A nanobody against a Thalassobacter glyoxalase

A tryptophan on an early strand was the most distinctive residue of our site, offering a broad aromatic face among methionines, valines and tyrosines. It belonged to our target, a glyoxalase from Thalassobacter, and the binder was a nanobody. Every structure and binding effect you will meet here was computed, and nothing was measured.

The target sequence: MTFIPGTILWTELMTSDPHAAAAYYNRTAGWTVEEVDMGTGPYHVARIGDTMVAGIMGMPEGMEDVEPYWLSYIGVQDVDATAAEAEAAGATIIQPPFEVQGVGRMTILKDPFGAQIAYMTPSG

The starting nanobody: QVQLQESGGGLVQAGGSLRLSCAASRSLPFVISENWYRQPPGMQRELVATIAYDGITNYADSVKGRFTISRDRARNTVYLQMNSLKPEDTGVYYCNAEVALPSRPGKARYWGQGTQVTVSS

Structure prediction before any mutation:
């Protein structure tokens, strides 16, 4: 996958009501949503025409009491190196670098300012 | 909803060629692999060819050197070029895509409806 390093490659909404969220963003942003069965539960892919713009899913297991949130993925060439640099610069590692086949290698951090963010080295 | 549709099947004499196409109605999310399967008459569906997200291809031994899988990402289409066809290549050919997503474990599978290939002697 070709990409411009430093750009946001994907973003996801975790919410207690993904169906209602899909309808809301259809009305406000024109998103059309395809529900995808992952075998572990549904995921909703949002599009404008043929362009994929975001994902929408339910709250992760064990996080039912957490407020809904967005998670964005910044594309980088080497997520392992980025995670190490981020930690040295004051970030907290939430999830150390891990592989998701077909998607890429990614890490989830809390930046030094308290915001959650992900970095990804895309597959291919 | 994303739909996969095969085309290009038909009746062909042994030694002939066919090119199958599998078009997706929209771009797919993060693709792990795109695949061709076939189901010979009275038999189980079997994997024929795979093209992974990184472009690496794999083939069943029975078709190596005769079949070639390829894809055109701009057209959301996967192809199977079938050369030197044999009667044992007869069957229904299905395309398949496996996709992953960042925050949801597991994978989704998309299947086409199938296209008949019949190879006569």
């Amino acid at each position: 996958m070709t990409f411009i390093p430093g750009t946001i490659l994907w973003t996801e909404l975790m919410t207690s009501d993904p169906h209602a969220a899909a309808a809301y963003y259809n009305r406000t942003a024109g998103w059309t949503v395809e529900e995808v069965d992952m075998g572990t539960g549904p995921y909703h892919v949002a599009r404008i025409g043929d362009t994929m713009v975001a994902g929408i899913m339910g709250m992760p297991e064990g996080m039912e009491d957490v407020e809904p949130y967005w998670l964005s993925y910044i594309g980088v060439q080497d997520v392992d190196a980025t995670a190490a640099e981020a930690e040295a610069a004051g970030a907290t590692i939430i999830q150390p670098p891990f592989e998701v086949q077909g998607v890429g290698r990614m890490t989830i951090l809390k930046d030094p300012f308290g915001a959650q963010i992900a970095y990804m080295t895309p597959s291919g | 909803q994303v739909q996969l549709q095969e085309s290009g099947g038909g009746l062909v004499q042994a030694g002939g060629s066919l090119r199958l196409s599998c078009a997706a109605s929209r771009s797919l999310p993060f693709v792990i692999s795109e695949n061709w399967y076939r189901q010979p008459p009275g038999m189980q569906r079997e994997l024929v060819a795979t093209i992974a997200y990184d472009g690496i291809t794999n083939y069943a031994d029975s078709v190596k050197g005769r079949f070639t899988i390829s894809r055109d990402r701009a057209r959301n289409t996967v192809y199977l070029q079938m050369n030197s066809l044999k009667p044992e290549d007869t069957g229904v050919y299905y395309c398949n895509a496996e996709v992953a997503l960042p925050s949801r474990p597991g994978k989704a599978r998309y299947w086409g409806q199938g296209t008949q290939v019949t190879v006569s002697s």

Numbering ran straight along each chain, without an antibody scheme. At the outset, the binder's CDR1 and CDR3 both touched that tryptophan, Trp10. Each trial mutated the best design so far, which I'll call the parent sequence.

We began in the binder's CDR3, with alanine 108 to isoleucine. The alanine only grazed the target's Val36, Asp37 and Met38. The isoleucine variant was predicted to engage the target less strongly than the parent sequence did, so we set it aside. It had no reliable placement on the target. Perhaps there was too little room for a branched side chain.

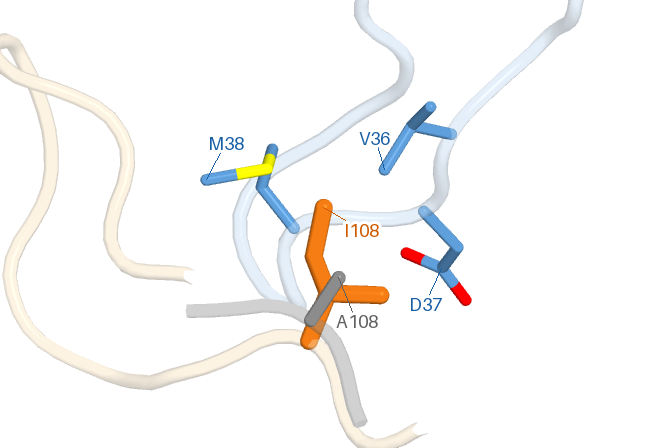
Alanine 108 to isoleucine, laid onto the earlier pose by target Val36, Asp37 and Met38, with the old side chain gray, the new one orange and target residues blue. Throughout, dashed lines are the polar contacts of just the one model drawn; the description keeps to bonds found in a majority of the models.

The second trial combined serine 27 to glutamate in CDR1 with leucine 101 to tyrosine in CDR3. The serine hydrogen-bonded with the target's Arg47 and Asp50, and the leucine rested on its Met38, Tyr43 and Val45. Against the target, this form was predicted to perform better, and it became the parent sequence. Tyr101 kept the leucine's partners and added Trp10, while Glu27 lost the hydrogen bonds and just brushed the target's Met52. Elsewhere, the binder's Tyr110 lost a hydrogen bond to target Glu34. A larger ring filling a hydrophobic patch was a plausible explanation, although the two mutations came together.

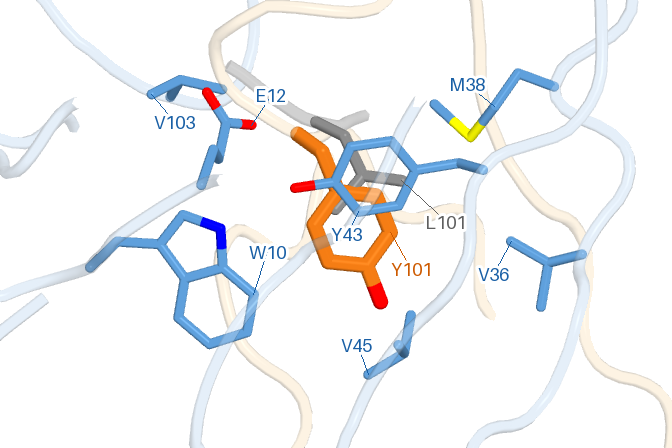
Leucine 101 to tyrosine, among target residues including Trp10, Met38, Tyr43 and Val45.

Next came phenylalanine 30 to leucine in CDR1, with serine 103 to aspartate in CDR3. The phenylalanine lay against the target's Met1, Trp10, Val103 and Met120. The serine hydrogen-bonded to its Glu12 and Tyr73 and touched Met57. The binder with both mutations was predicted to underperform the parent sequence by a wide margin, and its position was uncertain. Leucine offered less surface, and aspartate would have put a negative charge beside Glu12. Either could have been responsible.

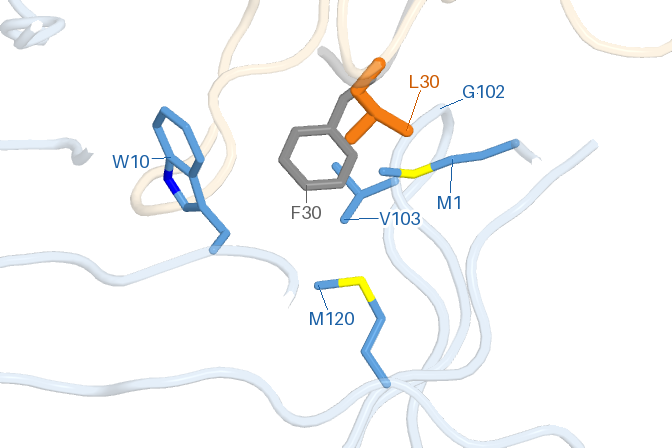
Phenylalanine 30 to leucine, laid onto the earlier pose near target Met1, Trp10, Val103 and Met120.

The fourth trial took proline 102 to tryptophan and tyrosine 110 to valine, both in CDR3. The proline nestled among the target's Trp10, Glu12, Tyr73 and Val103, and the tyrosine leaned on its Val36. This variant was predicted to engage the target far less strongly than the parent sequence did. No trustworthy complex emerged. Tryptophan may have overfilled the proline's niche, but I couldn't separate that from the loss of the tyrosine ring.

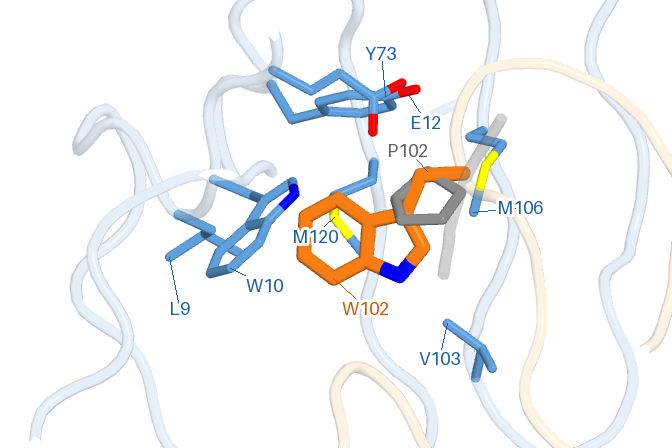
Proline 102 to tryptophan, with target Trp10, Glu12, Tyr73 and Val103.

We then paired proline 102 to valine with lysine 107 to tyrosine. The proline sat in that same niche, and the lysine, also in CDR3, made a backbone-to-backbone hydrogen bond with the target's Met38. In the prediction, this form performed far worse than the parent sequence, with no dependable binding geometry. Either mutation might have reshaped the loop.

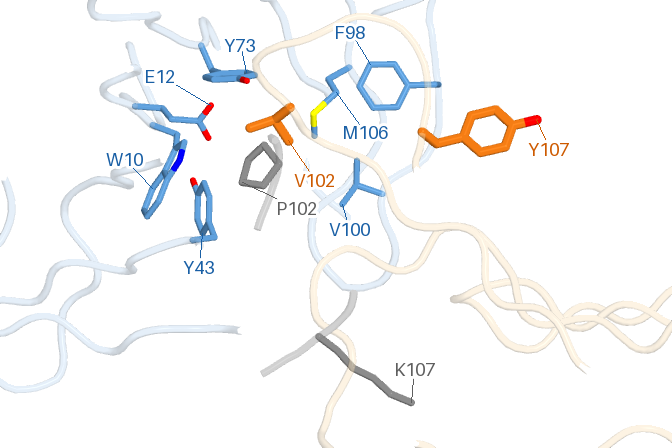
Proline 102 to valine and lysine 107 to tyrosine, with target residues including Trp10, Glu12, Tyr43 and Tyr73.

The sixth trial was phenylalanine 30 to arginine alone, replacing the ring that touched the target's Met1, Trp10, Val103 and Met120. The binder with arginine was expected to fall far short of the parent sequence, and it could not be placed with confidence. I inferred that this greasy patch suited an aromatic ring and offered little to compensate a charge.

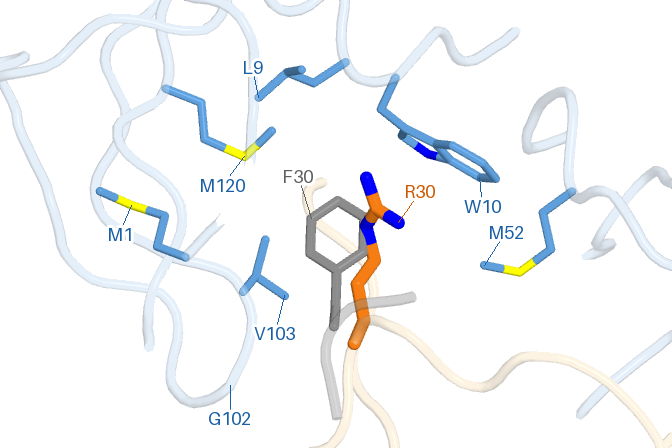
Phenylalanine 30 to arginine, near target Met1, Trp10, Val103 and Met120.

Then we tried proline 102 to valine by itself, at the spot bounded by the target's Trp10, Glu12, Tyr73 and Val103. The valine variant engaged the target far less strongly than the parent sequence did, according to the prediction, and its placement was unreliable. So this mutation alone was enough for a large loss. Valine is close to proline in size, which suggested that the proline's ring shape and its restraint on the backbone mattered.

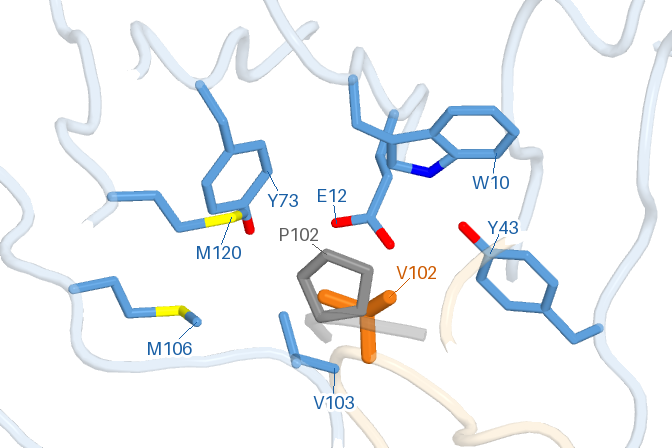
Proline 102 to valine, laid onto the earlier pose among target Trp10, Glu12, Tyr73 and Val103.

The eighth trial was lysine 107 to arginine, where the lysine held the target's Met38 through its backbone. The arginine form was computed to perform about on a par with the parent sequence, and we kept the lysine. The hydrogen bond survived, as you might expect when one long, positive side chain replaces another and the bond needs only main-chain atoms.

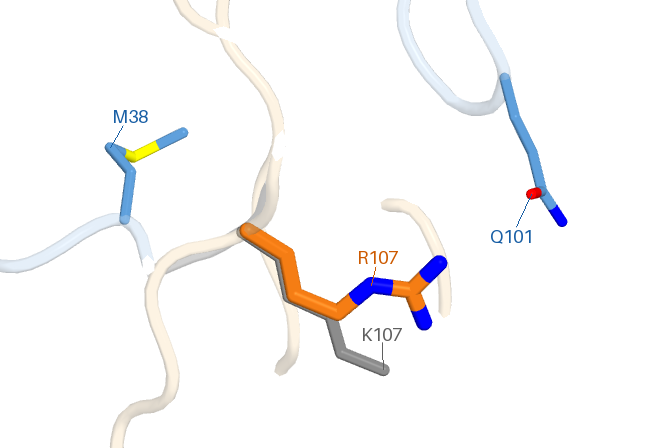
Lysine 107 to arginine, beside target Met38 and Gln101.

Next we took valine 31 to isoleucine in CDR1 and alanine 100 to leucine in CDR3. The valine skimmed the target's Gly102, and the alanine lightly touched its Met38, Gln101 and Val103. The binder with this pair was predicted to underperform the parent sequence badly, and no convincing arrangement was found. Both mutations added bulk, so one or both may have crowded the loops.

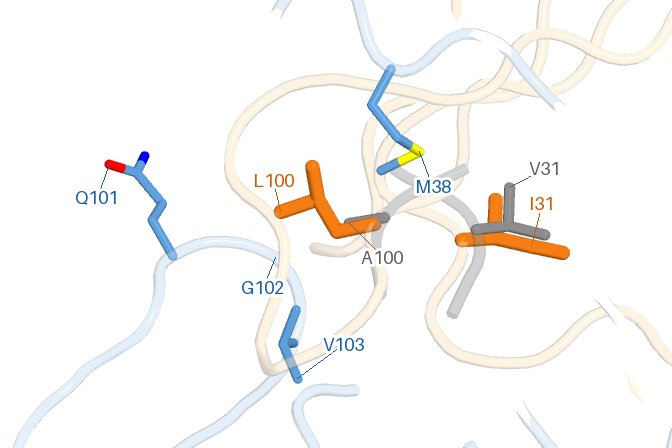
Alanine 100 to leucine and valine 31 to isoleucine, near target Met38, Gln101, Gly102 and Val103.

The tenth trial combined proline 102 to aspartate with tyrosine 110 to arginine. The proline's partners were still the target's Trp10, Glu12, Tyr73 and Val103, and the tyrosine's was Val36. This variant was modelled as engaging the target far less strongly than the parent sequence did, without a credible docked position. Losing the proline ring again, this time for an acid near Glu12, was a likely cause, though the arginine may have contributed.

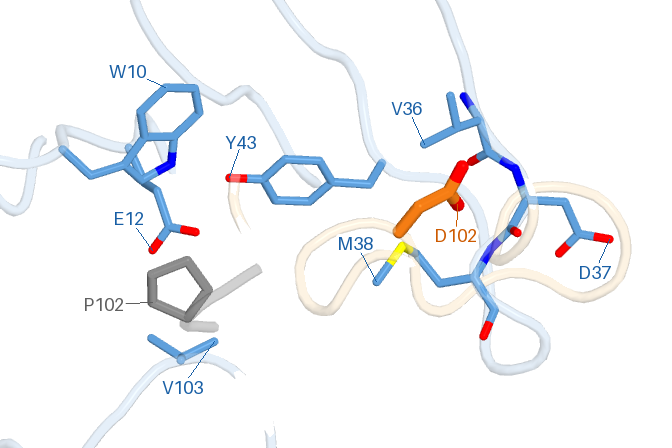
Proline 102 to aspartate, laid onto the earlier pose with target Trp10, Glu12, Tyr43 and Val103.

We moved along CDR3 with serine 103 to threonine and proline 105 to isoleucine. The serine bonded to the target's Glu12 and Tyr73, and the proline's backbone bonded to its Thr40. Against the target, this form was predicted to perform far worse than the parent sequence, and its orientation was left in doubt. Threonine kept a hydroxyl, but its extra methyl might not have fitted, or the loop might have needed the second proline.

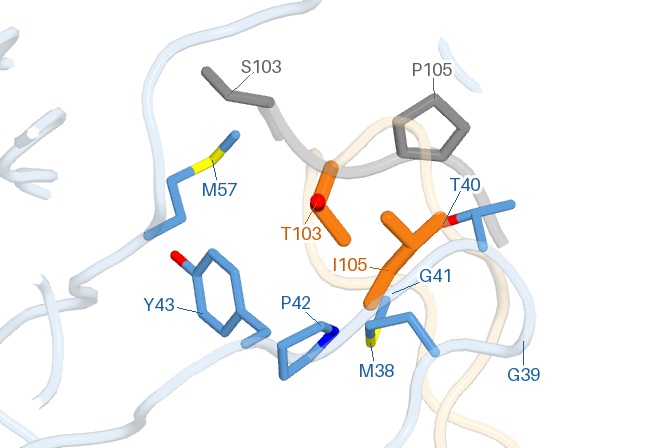
Serine 103 to threonine and proline 105 to isoleucine, laid onto the earlier pose near target Thr40, Tyr43 and Met57.

The twelfth trial was valine 99 to glycine, at a CDR3 position in only faint contact with the target's Met38. The binder with glycine was predicted to underperform the parent sequence. That faint contact remained, but the binder's Arg26 left target Met52 and its Tyr110 left Val36, while its Ile32 picked up Gln101. The valine may have braced the loop, which glycine would have loosened.

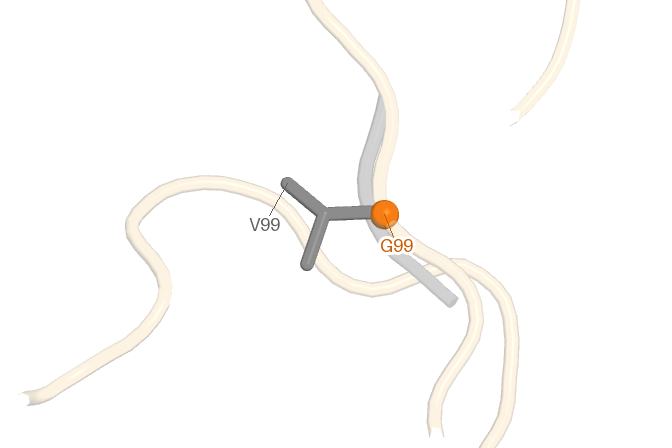
Valine 99 to glycine, with no target residue near enough to be drawn.

Back in CDR1, we tried proline 29 to methionine. The proline rested on the target's Met52. The methionine variant was predicted to engage the target more strongly, and it became the parent sequence. Met29 kept Met52 and reached the target's Met1 and Trp10 as well. The binder's Tyr101 also gained Met52, although Arg26 and Tyr110 lost some packing. The long, flexible, nonpolar side chain probably covered surface that proline could not reach.

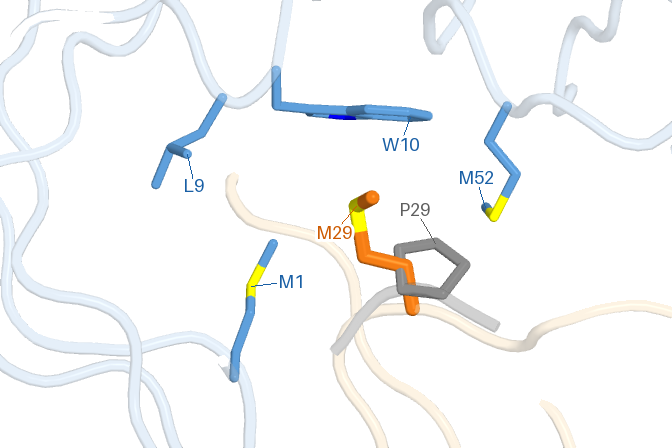
Proline 29 to methionine, with target Met1, Leu9, Trp10 and Met52.

The fourteenth trial was arginine 104 to glutamine in CDR3. The arginine lay along the target's Met38, Gly41, Tyr43 and Met57 and hydrogen-bonded to the backbone of Pro42. The glutamine form was expected to perform roughly as well as the parent sequence, and the arginine stayed. Gln104 retained most of that packing and bonded to the target's Thr40 instead, suggesting that the positive charge was dispensable.

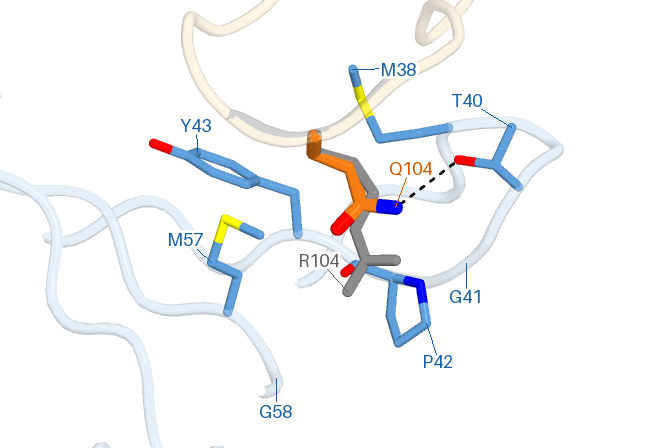
Arginine 104 to glutamine, among target Met38, Thr40, Pro42, Tyr43 and Met57.

Then came glutamate 27 to serine, restoring the original residue, with isoleucine 32 to valine, both in CDR1. The glutamate only brushed the target's Arg47 and Met52, and the isoleucine touched its Gln101. The binder with these mutations was predicted to outbind the parent sequence, and took its place. Ser27 hydrogen-bonded to Arg47 and Asp50 again, Val32 kept Gln101, and the binder's Pro102 now touched target Met120. A small hydroxyl side chain plausibly suited Asp50 better than another acid did, though the valine may have shared the credit.

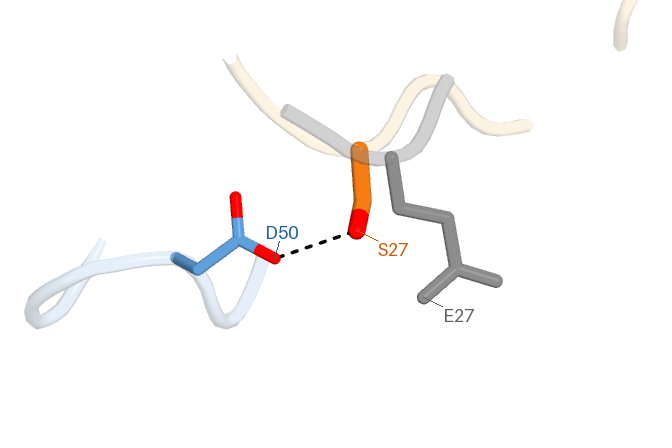
Glutamate 27 to serine, beside target Asp50.

The sixteenth trial was tyrosine 110 to arginine alone, where the tyrosine lay against the target's Val36. The arginine variant was predicted to engage the target less strongly than the parent sequence did. Arg110 formed a salt bridge with target Glu34, but the binder's Tyr53 lost Gln101 and its Tyr101 lost Met52. A salt bridge at the rim, competing with water, probably did not repay the lost packing.

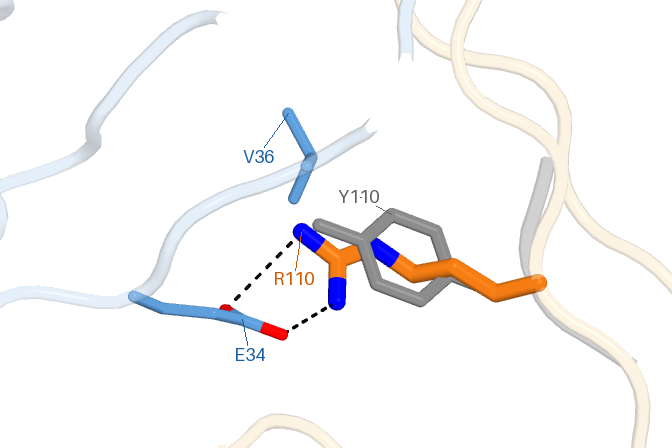
Tyrosine 110 to arginine, with target Glu34 and Val36.

The best design overall therefore came from the fifteenth trial. It differed from the start by proline 29 to methionine, isoleucine 32 to valine and leucine 101 to tyrosine. It had a confidently modelled interface and was predicted to bind far better than the starting nanobody.

Its sequence: QVQLQESGGGLVQAGGSLRLSCAASRSLMFVVSENWYRQPPGMQRELVATIAYDGITNYADSVKGRFTISRDRARNTVYLQMNSLKPEDTGVYYCNAEVAYPSRPGKARYWGQGTQVTVSS

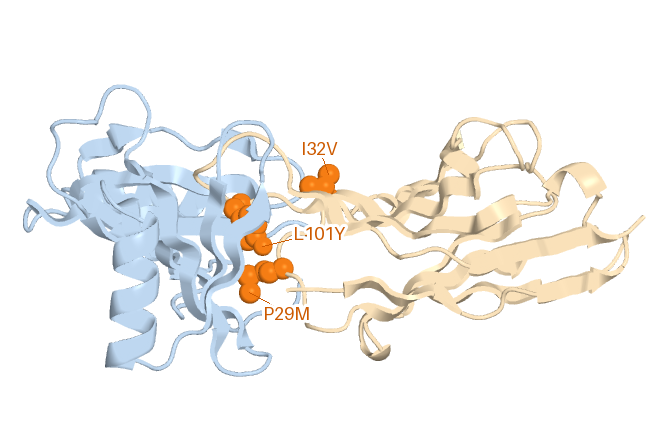
The whole final complex, with the target pale blue, the binder pale orange and side chains that differ from the start as orange spheres.

So what did this target want? The predictions favored surrounding its Trp10 with hydrophobic binder side chains: a long, flexible methionine at 29, aromatic rings at 30 and 101, and proline at 102. The best design also had small hydroxyl side chains at two polar spots, Ser103 by the target's Glu12 and Tyr73, and Ser27 by its Arg47 and Asp50, though neither was tested alone. Binder position 104 accepted either arginine or glutamine, and 107, bonding through its backbone, accepted lysine or arginine.

The predictions argued against replacing the binder's Pro102, putting a positive charge at 30, bulking up Ala108, reducing Val99 to glycine, or trading Tyr110 for a salt bridge. Less certainly, since those mutations came in pairs, they discouraged extra bulk at 31 and 100 and acids beside the target's Glu12 or Asp50. Above all, they favored extending the packing around Trp10 while preserving the shape of CDR3.